The binder covers a largely helical surface of the target, a UPF0033 domain-containing protein from Sulfolobales. Phenylalanine, methionine, proline and leucine side chains form a hydrophobic patch there, with charged residues around its edge.

Target sequence: MQVLDLTTEECPIPFMKSFATLIKMKNGEQLEVITSDPKCYDMLLEGAKTLQQKVLDSYKKEGKYYVIFERVENRAEKIESTC

The binder is a 126-residue nanobody with this starting sequence: QVQLVESGGGLVQAGGSLRLSCAVSGRTSSLIAIGWFRQAPGKEREFVAGIFEFNGYEYVADSAKGRFTISRDNAKNSVYLQMDSLKPEDTALYYCAALTVRGLEDYESEGAYDYWGQGTQVTVSS

The predicted pose of the binder on its target:
């Protein structure tokens, strides 16, 4: 499982780096992302829905926000890649 | 295909305001954000501001903070750049551009944006 600690980054950088990393991963690989900004946490969850990626877990602990993604290669990405 | 059309440029005096519009059509599920760039004569195209399509979160270049505001109107499929306290150095051709998932690594670089409008001229006189 790959870990991105982005607690020192301002929005939207945690979103940008997380999904740029995730979309390059193989199907079924997992990514843990850590952010300190609640707006970025919300963006990560919304982005997963928009890009149809799995969120295996998400929680707040000691002022930090954790999101664990699982890479899902999906039909929407393939359609747009070939267009 | 994503298509972008800018409007609202013109001549304005220093200290004035202008609102640029970007009409967005042909949206796809890979469209992440709409950004504004500008290119002054003899200079490279530089990032100004952007707005995420799925939630409206705004990201603004340091050079534009405090003077420029980006917004959207989903009912009109438009993104706006409100420019206040304009200076002669803001004179440039302003472009809107579309960021897709493929460009996420470098969202302030023009190379990250796959679709571009034709641009609208903003001229700020002293």

Nothing here was measured; both the structures and the outcomes are computed predictions. Residues are numbered sequentially along each chain, without an antibody numbering scheme.

At the start, binder Phe52 in CDR2 and Leu104 in CDR3 sit on the hydrophobic patch, while Thr28 and Ser30 in CDR1 hydrogen-bond to target Glu80. Each design mutates the best binder so far, called the parent sequence, and replaces it only if predicted to be better.

## Design 1

With S29D/Y59N, the binder is predicted to underperform the parent sequence. Binder Ser29 only grazes target Ala76, whereas Tyr59 rests on target Pro12. The variant has no reliable pose, so the added charge and the lost ring both remain possible causes.

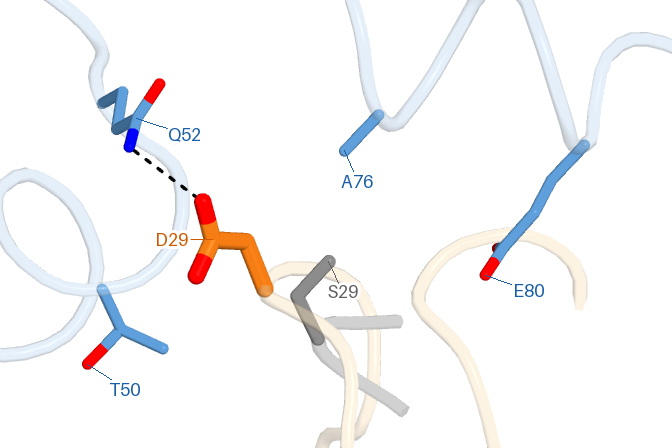
S29D near target Ala76 and Glu80, with the old side chain gray, the new one orange and target residues blue. The close-ups each come from a single predicted structure, whose polar contacts are dashed; the text goes by what most predictions agree on, which may be fewer bonds.

## Design 2

The E53R/N55G change decreases predicted affinity. Binder Glu53 has no stable target contact, but Asn55 hydrogen-bonds to target Glu46. Glycine removes that side chain and may loosen CDR2, while arginine reverses a charge. The model cannot place the variant with confidence, and either mutation could be responsible.

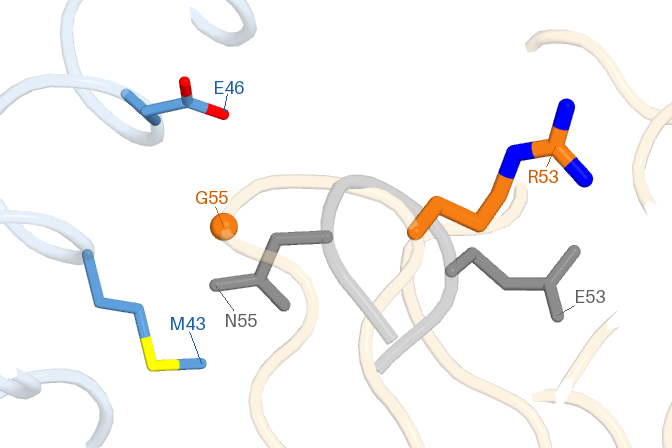
E53R and N55G with target Met43 and Glu46.

## Design 3

For N55Y, the prediction is a setback. The small amide that bonds to target Glu46 gives way to a large aromatic ring, and no dependable pose emerges. The ring may be too bulky for this site.

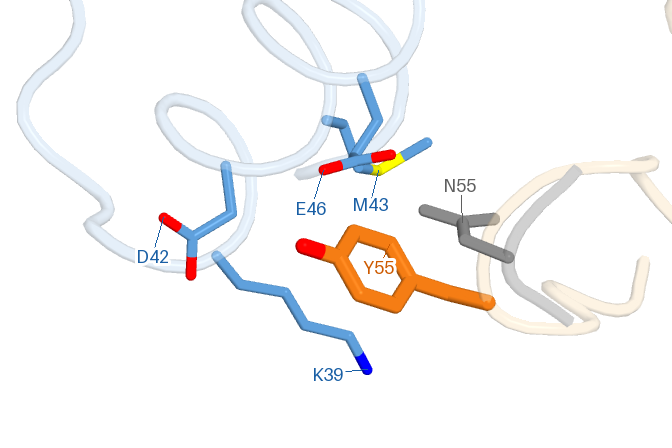
N55Y with target Lys39, Asp42, Met43 and Glu46.

## Design 4

The S29T/F52S/V101L variant's computed affinity is far lower than that of the parent sequence. Binder Phe52 lies against target Pro12, Phe15, Met16 and Met43, and Val101 meets target Leu51. Serine would leave much of that nonpolar surface uncovered, a plausible cause, although three mutations and an uncertain pose prevent a firm assignment.

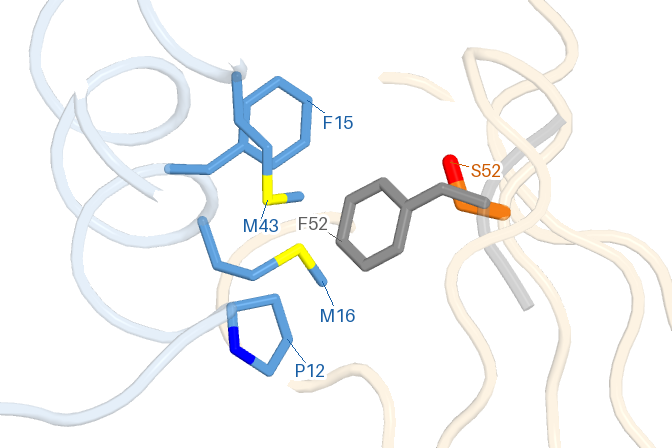
F52S with target Pro12, Phe15, Met16 and Met43.

## Design 5

It seems from the model that S29T alone is inconsequential for binding. Threonine, like serine, just brushes target Ala76, and binder Tyr57 slips off target Pro12 at no evident cost. This points to F52S, V101L or both as the problem in Design 4. The parent sequence is kept.

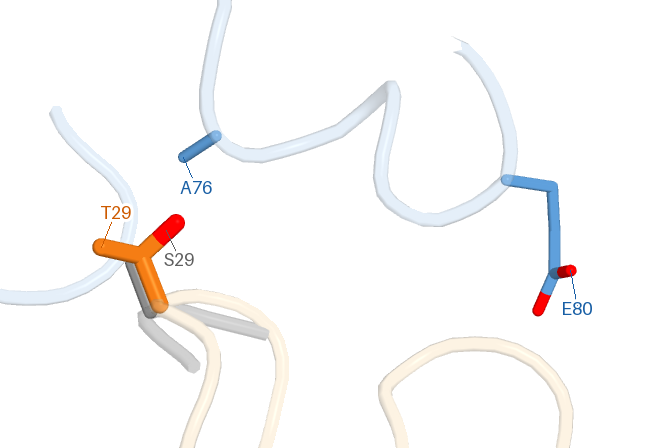
S29T with target Ala76 and Glu80.

## Design 6

When it comes to N55Q/L104M, predicted binding gets worse. In the parent sequence, Asn55 bonds to target Glu46 and Leu104 nestles against target Met16, Phe19 and Ala20. Both replacements keep the general chemistry but are longer and more flexible, which may spoil the fit. No trustworthy pose is available to check this.

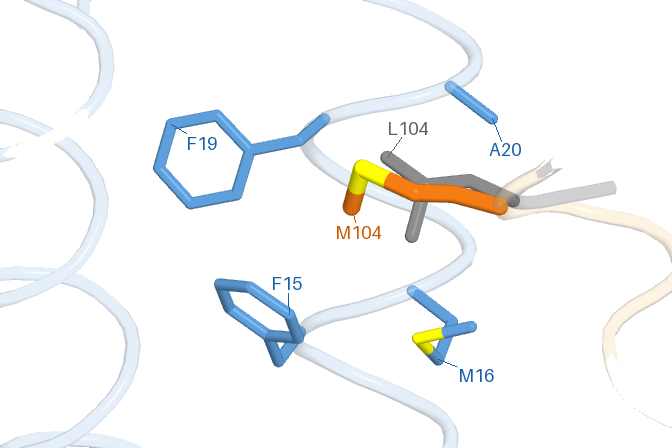
L104M with target Phe15, Met16, Phe19 and Ala20.

## Design 7

Carrying S30I/N55I/L104I, the binder outperforms the parent sequence in the prediction. Binder residue 30 gives up its hydrogen bond to target Glu80, settles against target Thr50, Leu51 and Ala76, and forms a backbone-to-backbone hydrogen bond with that alanine. Residue 55 trades its bond to target Glu46 for packing against target Phe15 and Met43. Residue 104 exchanges target Phe19 for Phe15, keeping Met16 and Ala20.

The pose shifts, and binder Ile32 and Phe52 lose some packing. The new hydrophobic contacts probably outweigh those losses, although no single mutation can be credited. All three are carried forward.

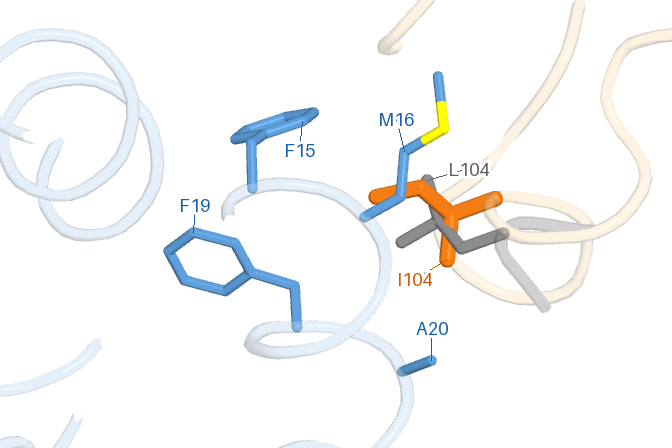
L104I with target Phe15, Met16, Phe19 and Ala20.

## Design 8

Within the new parent sequence, I30F decreases modelled affinity. Phenylalanine lies against target Glu80, abandoning isoleucine's contacts with target Thr50, Leu51 and Ala76, including the backbone hydrogen bond. The ring appears too large for that niche.

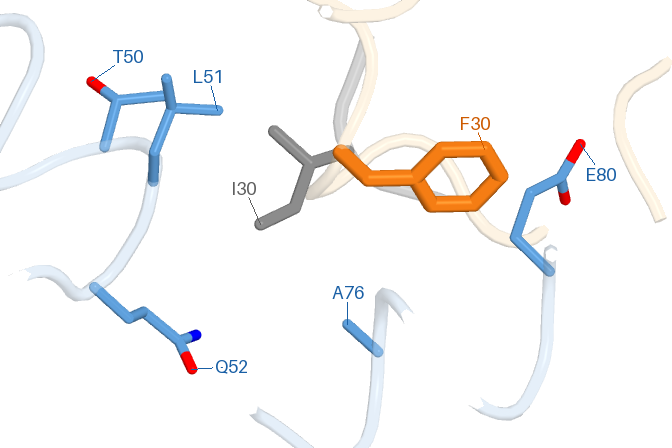
I30F with target Thr50, Leu51, Ala76 and Glu80.

## Design 9

R102F/I104L amounts to a predicted setback. Binder Arg102 only skims target Ile23 and Ile79, but Phe102 spreads across target Phe15, Met16, Phe19, Ala20, Ile23 and Leu51. In the shifted pose, residue 104 moves out to target Lys17, and binder Ile30 loses its hold on target Thr50 and Ala76. Extensive new packing apparently fails to repay the contacts it displaces.

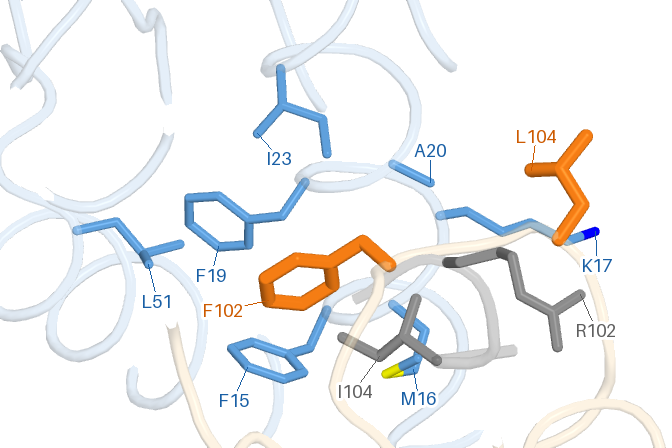
R102F/I104L with target Phe15, Met16, Lys17 and Ile23, the old binder overlaid on the new pose.

## Design 10

The expected affinity of Y57F/Y107K is far below that of the parent sequence. Binder Tyr57 covers target Pro12, and Tyr107 covers target Met16. Placing a charged lysine against methionine seems harsher than removing a hydroxyl, but the mutations are not separated and the variant's pose is unreliable.

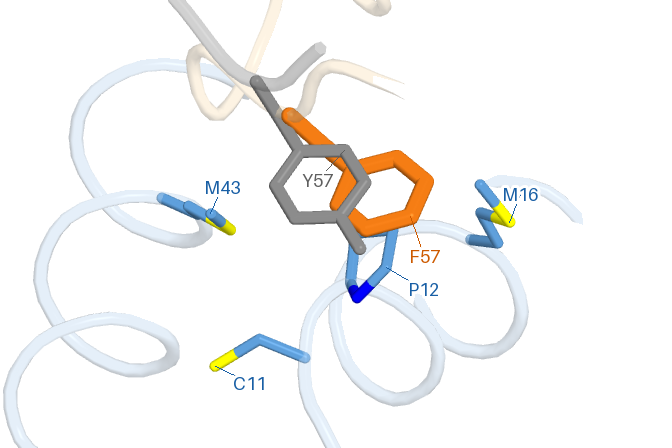
Y57F with target Cys11, Pro12, Met16 and Met43, the variant overlaid on the earlier pose.

## Design 11

In the model, I30V appears unfavorable to binding. Valine, one carbon smaller, scarcely reaches target Ala76 and keeps neither isoleucine's packing nor its backbone hydrogen bond. Together with Design 8, this suggests a narrow size preference at position 30.

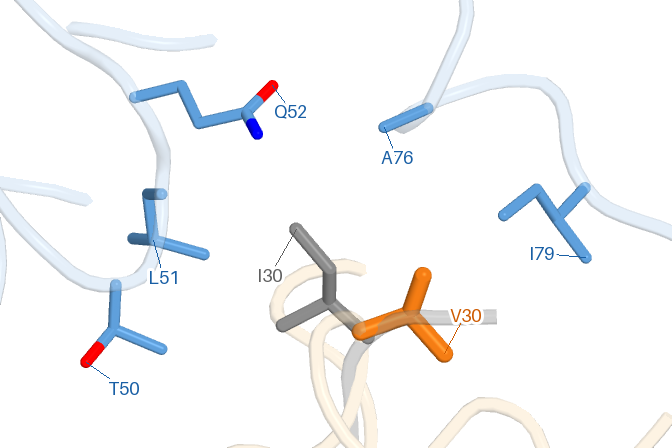
I30V with target Thr50, Leu51, Gln52 and Ala76.

## Design 12

With I104R, computed binding gets much worse. Binder Ile104 sits among target Phe15, Met16 and Ala20, where a long, charged arginine would find no acidic partner. That mismatch probably explains why the model finds no convincing pose.

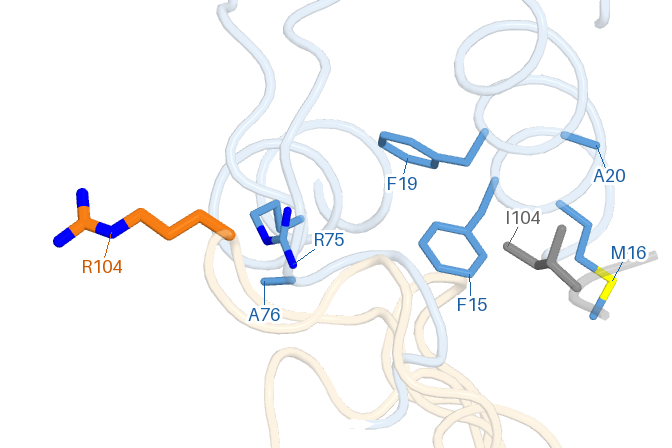
I104R with target Phe15, Met16, Phe19 and Ala20, the variant overlaid on the earlier pose.

## Design 13

The S29T/F54M binder is predicted to outperform the parent sequence. Residue 29 hydrogen-bonds to the backbone of target Lys78 both before and after. Met54 keeps phenylalanine's contacts with target Phe15 and Thr50 but drops those with Glu46 and Gly47, so the contacts do not explain the gain. S29T was neutral earlier, which hints at the flexible methionine, but that test used a different parent sequence. Both mutations are carried forward.

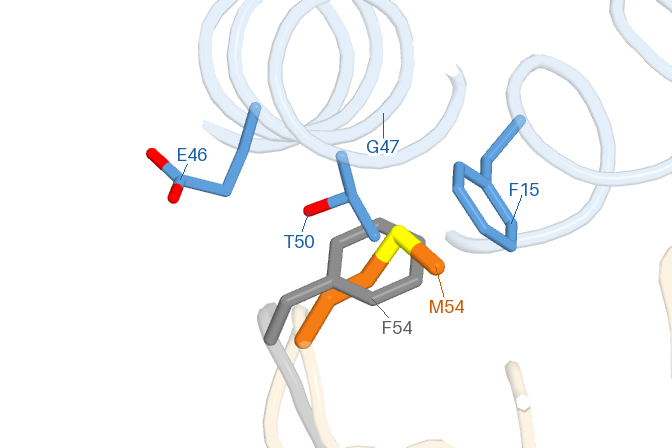
F54M with target Phe15, Glu46, Gly47 and Thr50.

## Design 14

The F52W/D114I change sharply decreases predicted affinity. Trp52 adds target Pro12 and Met43 to the existing Phe15 and Met16 contacts, while residue 114 lets go of target Ile79. Despite some gains elsewhere in CDR2, binder Ile55 loses target Phe15, and Ile30 loses its backbone bond to target Ala76. The larger ring may lever other residues out of place, or the loss of Asp114 may be the cause.

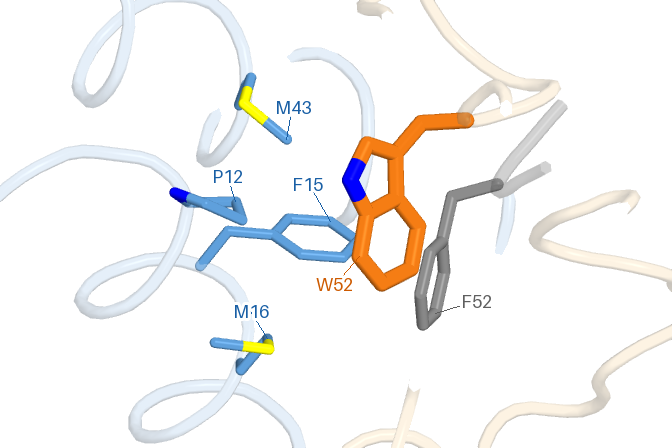
F52W with target Pro12, Phe15, Met16 and Met43.

## Design 15

For Y57V, the computed result is a step backward. Valine still touches target Pro12, as tyrosine does, while binder Thr28 loses its hydrogen bond to target Glu80. The contacts offer little explanation, though a ring may cover the proline more fully.

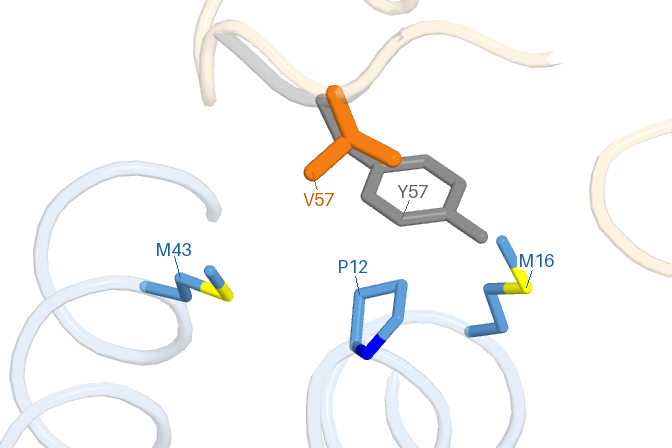
Y57V with target Pro12, Met16 and Met43.

## Design 16

Compared with the parent sequence, Y57F/D114H/Y115P has much lower modelled affinity. Phe57 reaches target Cys11 and Met43 as well as Pro12, but residues 114 and 115 lose touch with target Ile79. The pose shifts, and binder Ile30 loses target Leu51, Gln52 and the backbone bond to Ala76. Proline may distort the base of CDR3, although its effect is not isolated.

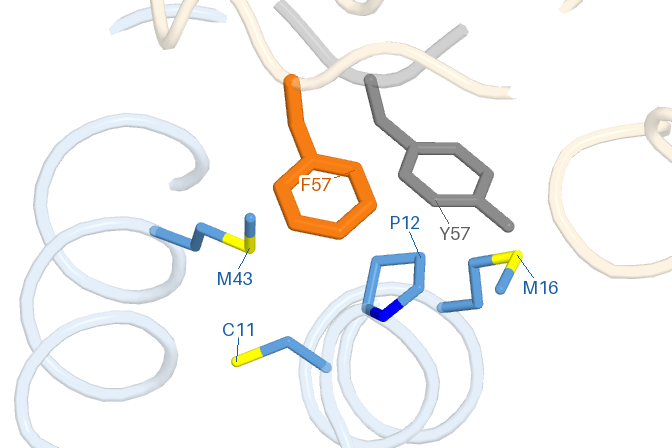
Y57F with target Cys11, Pro12, Met16 and Met43.

## Design 17

Placed alone in the parent sequence, R102F is predicted to favor binding. Where arginine makes only glancing contact, the ring lies against target Ile23, Glu77 and Lys78, presumably using the nonpolar parts of the charged residues. Binder Glu105 gains a salt bridge with target Lys24, while Thr28 loses its bond to target Glu80.

The contrast with Design 9 suggests that Phe102 helps when Ile104 is retained, although the parent sequence has also changed in between. R102F is carried forward.

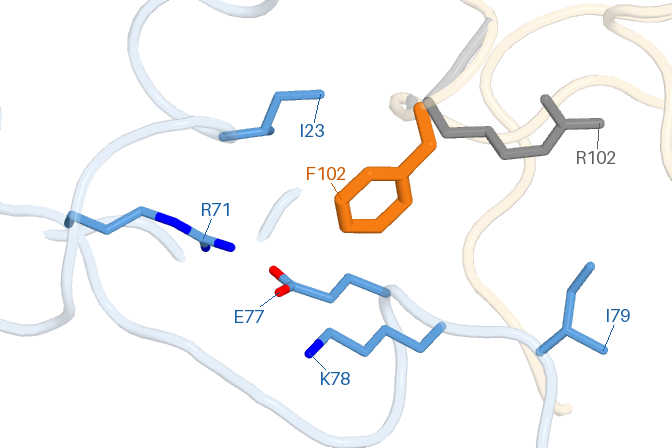
R102F with target Ile23, Glu77, Lys78 and Ile79.

## Design 18

As for I104Y, predicted binding weakens. The binder adopts a different pose, in which Tyr104 leaves target Phe15 and Met16, lies against target Lys17 and Ala20, and hydrogen-bonds to target Thr21. Tyrosine probably cannot fit the space that isoleucine fills.

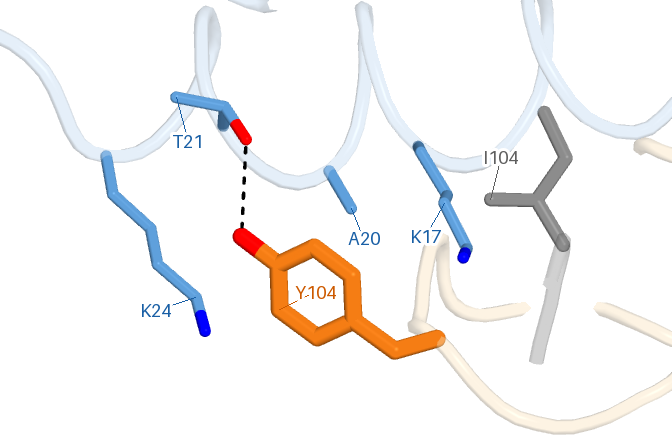
I104Y with target Lys17, Ala20, Thr21 and Lys24, the old binder overlaid on the new pose.

## Design 19

With F102E, the binder is expected to underperform the parent sequence. Glutamate keeps only a faint contact with target Ile23 and loses target Glu77 and Lys78. Binder Glu105 also loses its salt bridge, and Tyr57 leaves target Met16. Since arginine fares worse than phenylalanine too, this site seems to prefer a nonpolar ring to either charge.

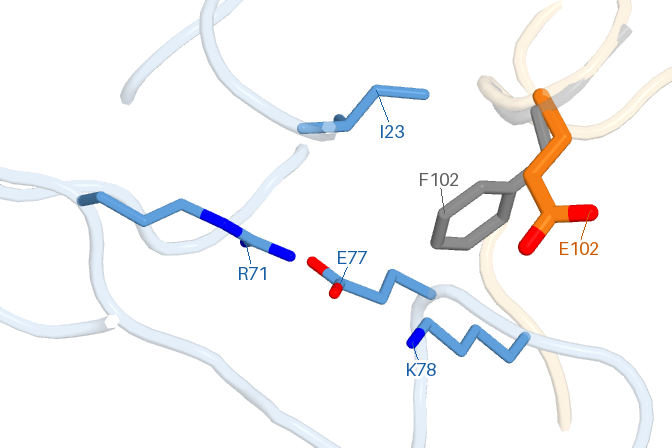
F102E with target Ile23, Arg71, Glu77 and Lys78.

## What the target wants

The best binder is Design 17, which carries S29T/S30I/F54M/N55I/R102F/L104I. It is predicted to be far better than the start, and its interface is modelled with confidence.

Final sequence: QVQLVESGGGLVQAGGSLRLSCAVSGRTTILIAIGWFRQAPGKEREFVAGIFEMIGYEYVADSAKGRFTISRDNAKNSVYLQMDSLKPEDTALYYCAALTVFGIEDYESEGAYDYWGQGTQVTVSS

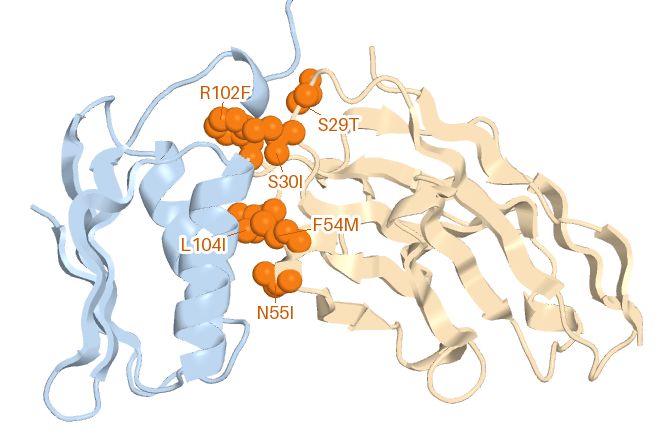
The final complex, with the target pale blue, the binder pale orange and side chains that differ from the start as orange spheres.

The predictions favor a closely fitted hydrophobic cover over target Phe15 and Met16, supplied by binder Phe52, Met54, Ile55 and Ile104 and flanked by the rings of Tyr57 and Tyr107. Position 104 does best with a compact, branched, nonpolar side chain. Position 30 favors isoleucine over both valine and phenylalanine: it fits against target Thr50, Leu51 and Gln52 while its backbone bonds to target Ala76.

Around this core, the model favors nonpolar Val101 and Phe102 against target Ile23, and an acidic Glu105 paired with target Lys24. Binder Asp114 and Tyr115, which meet target Ile79, seem worth keeping, although they change only in combination with other mutations.

The predictions argue against charge at positions 102 and 104, bulky rings at 30, 55 and 104, and shrinking residue 30 or 57 to valine. They also caution against judging a mutation by its own contacts, because designs that gain local packing while dislodging binder Ile30 consistently fare worse in the model.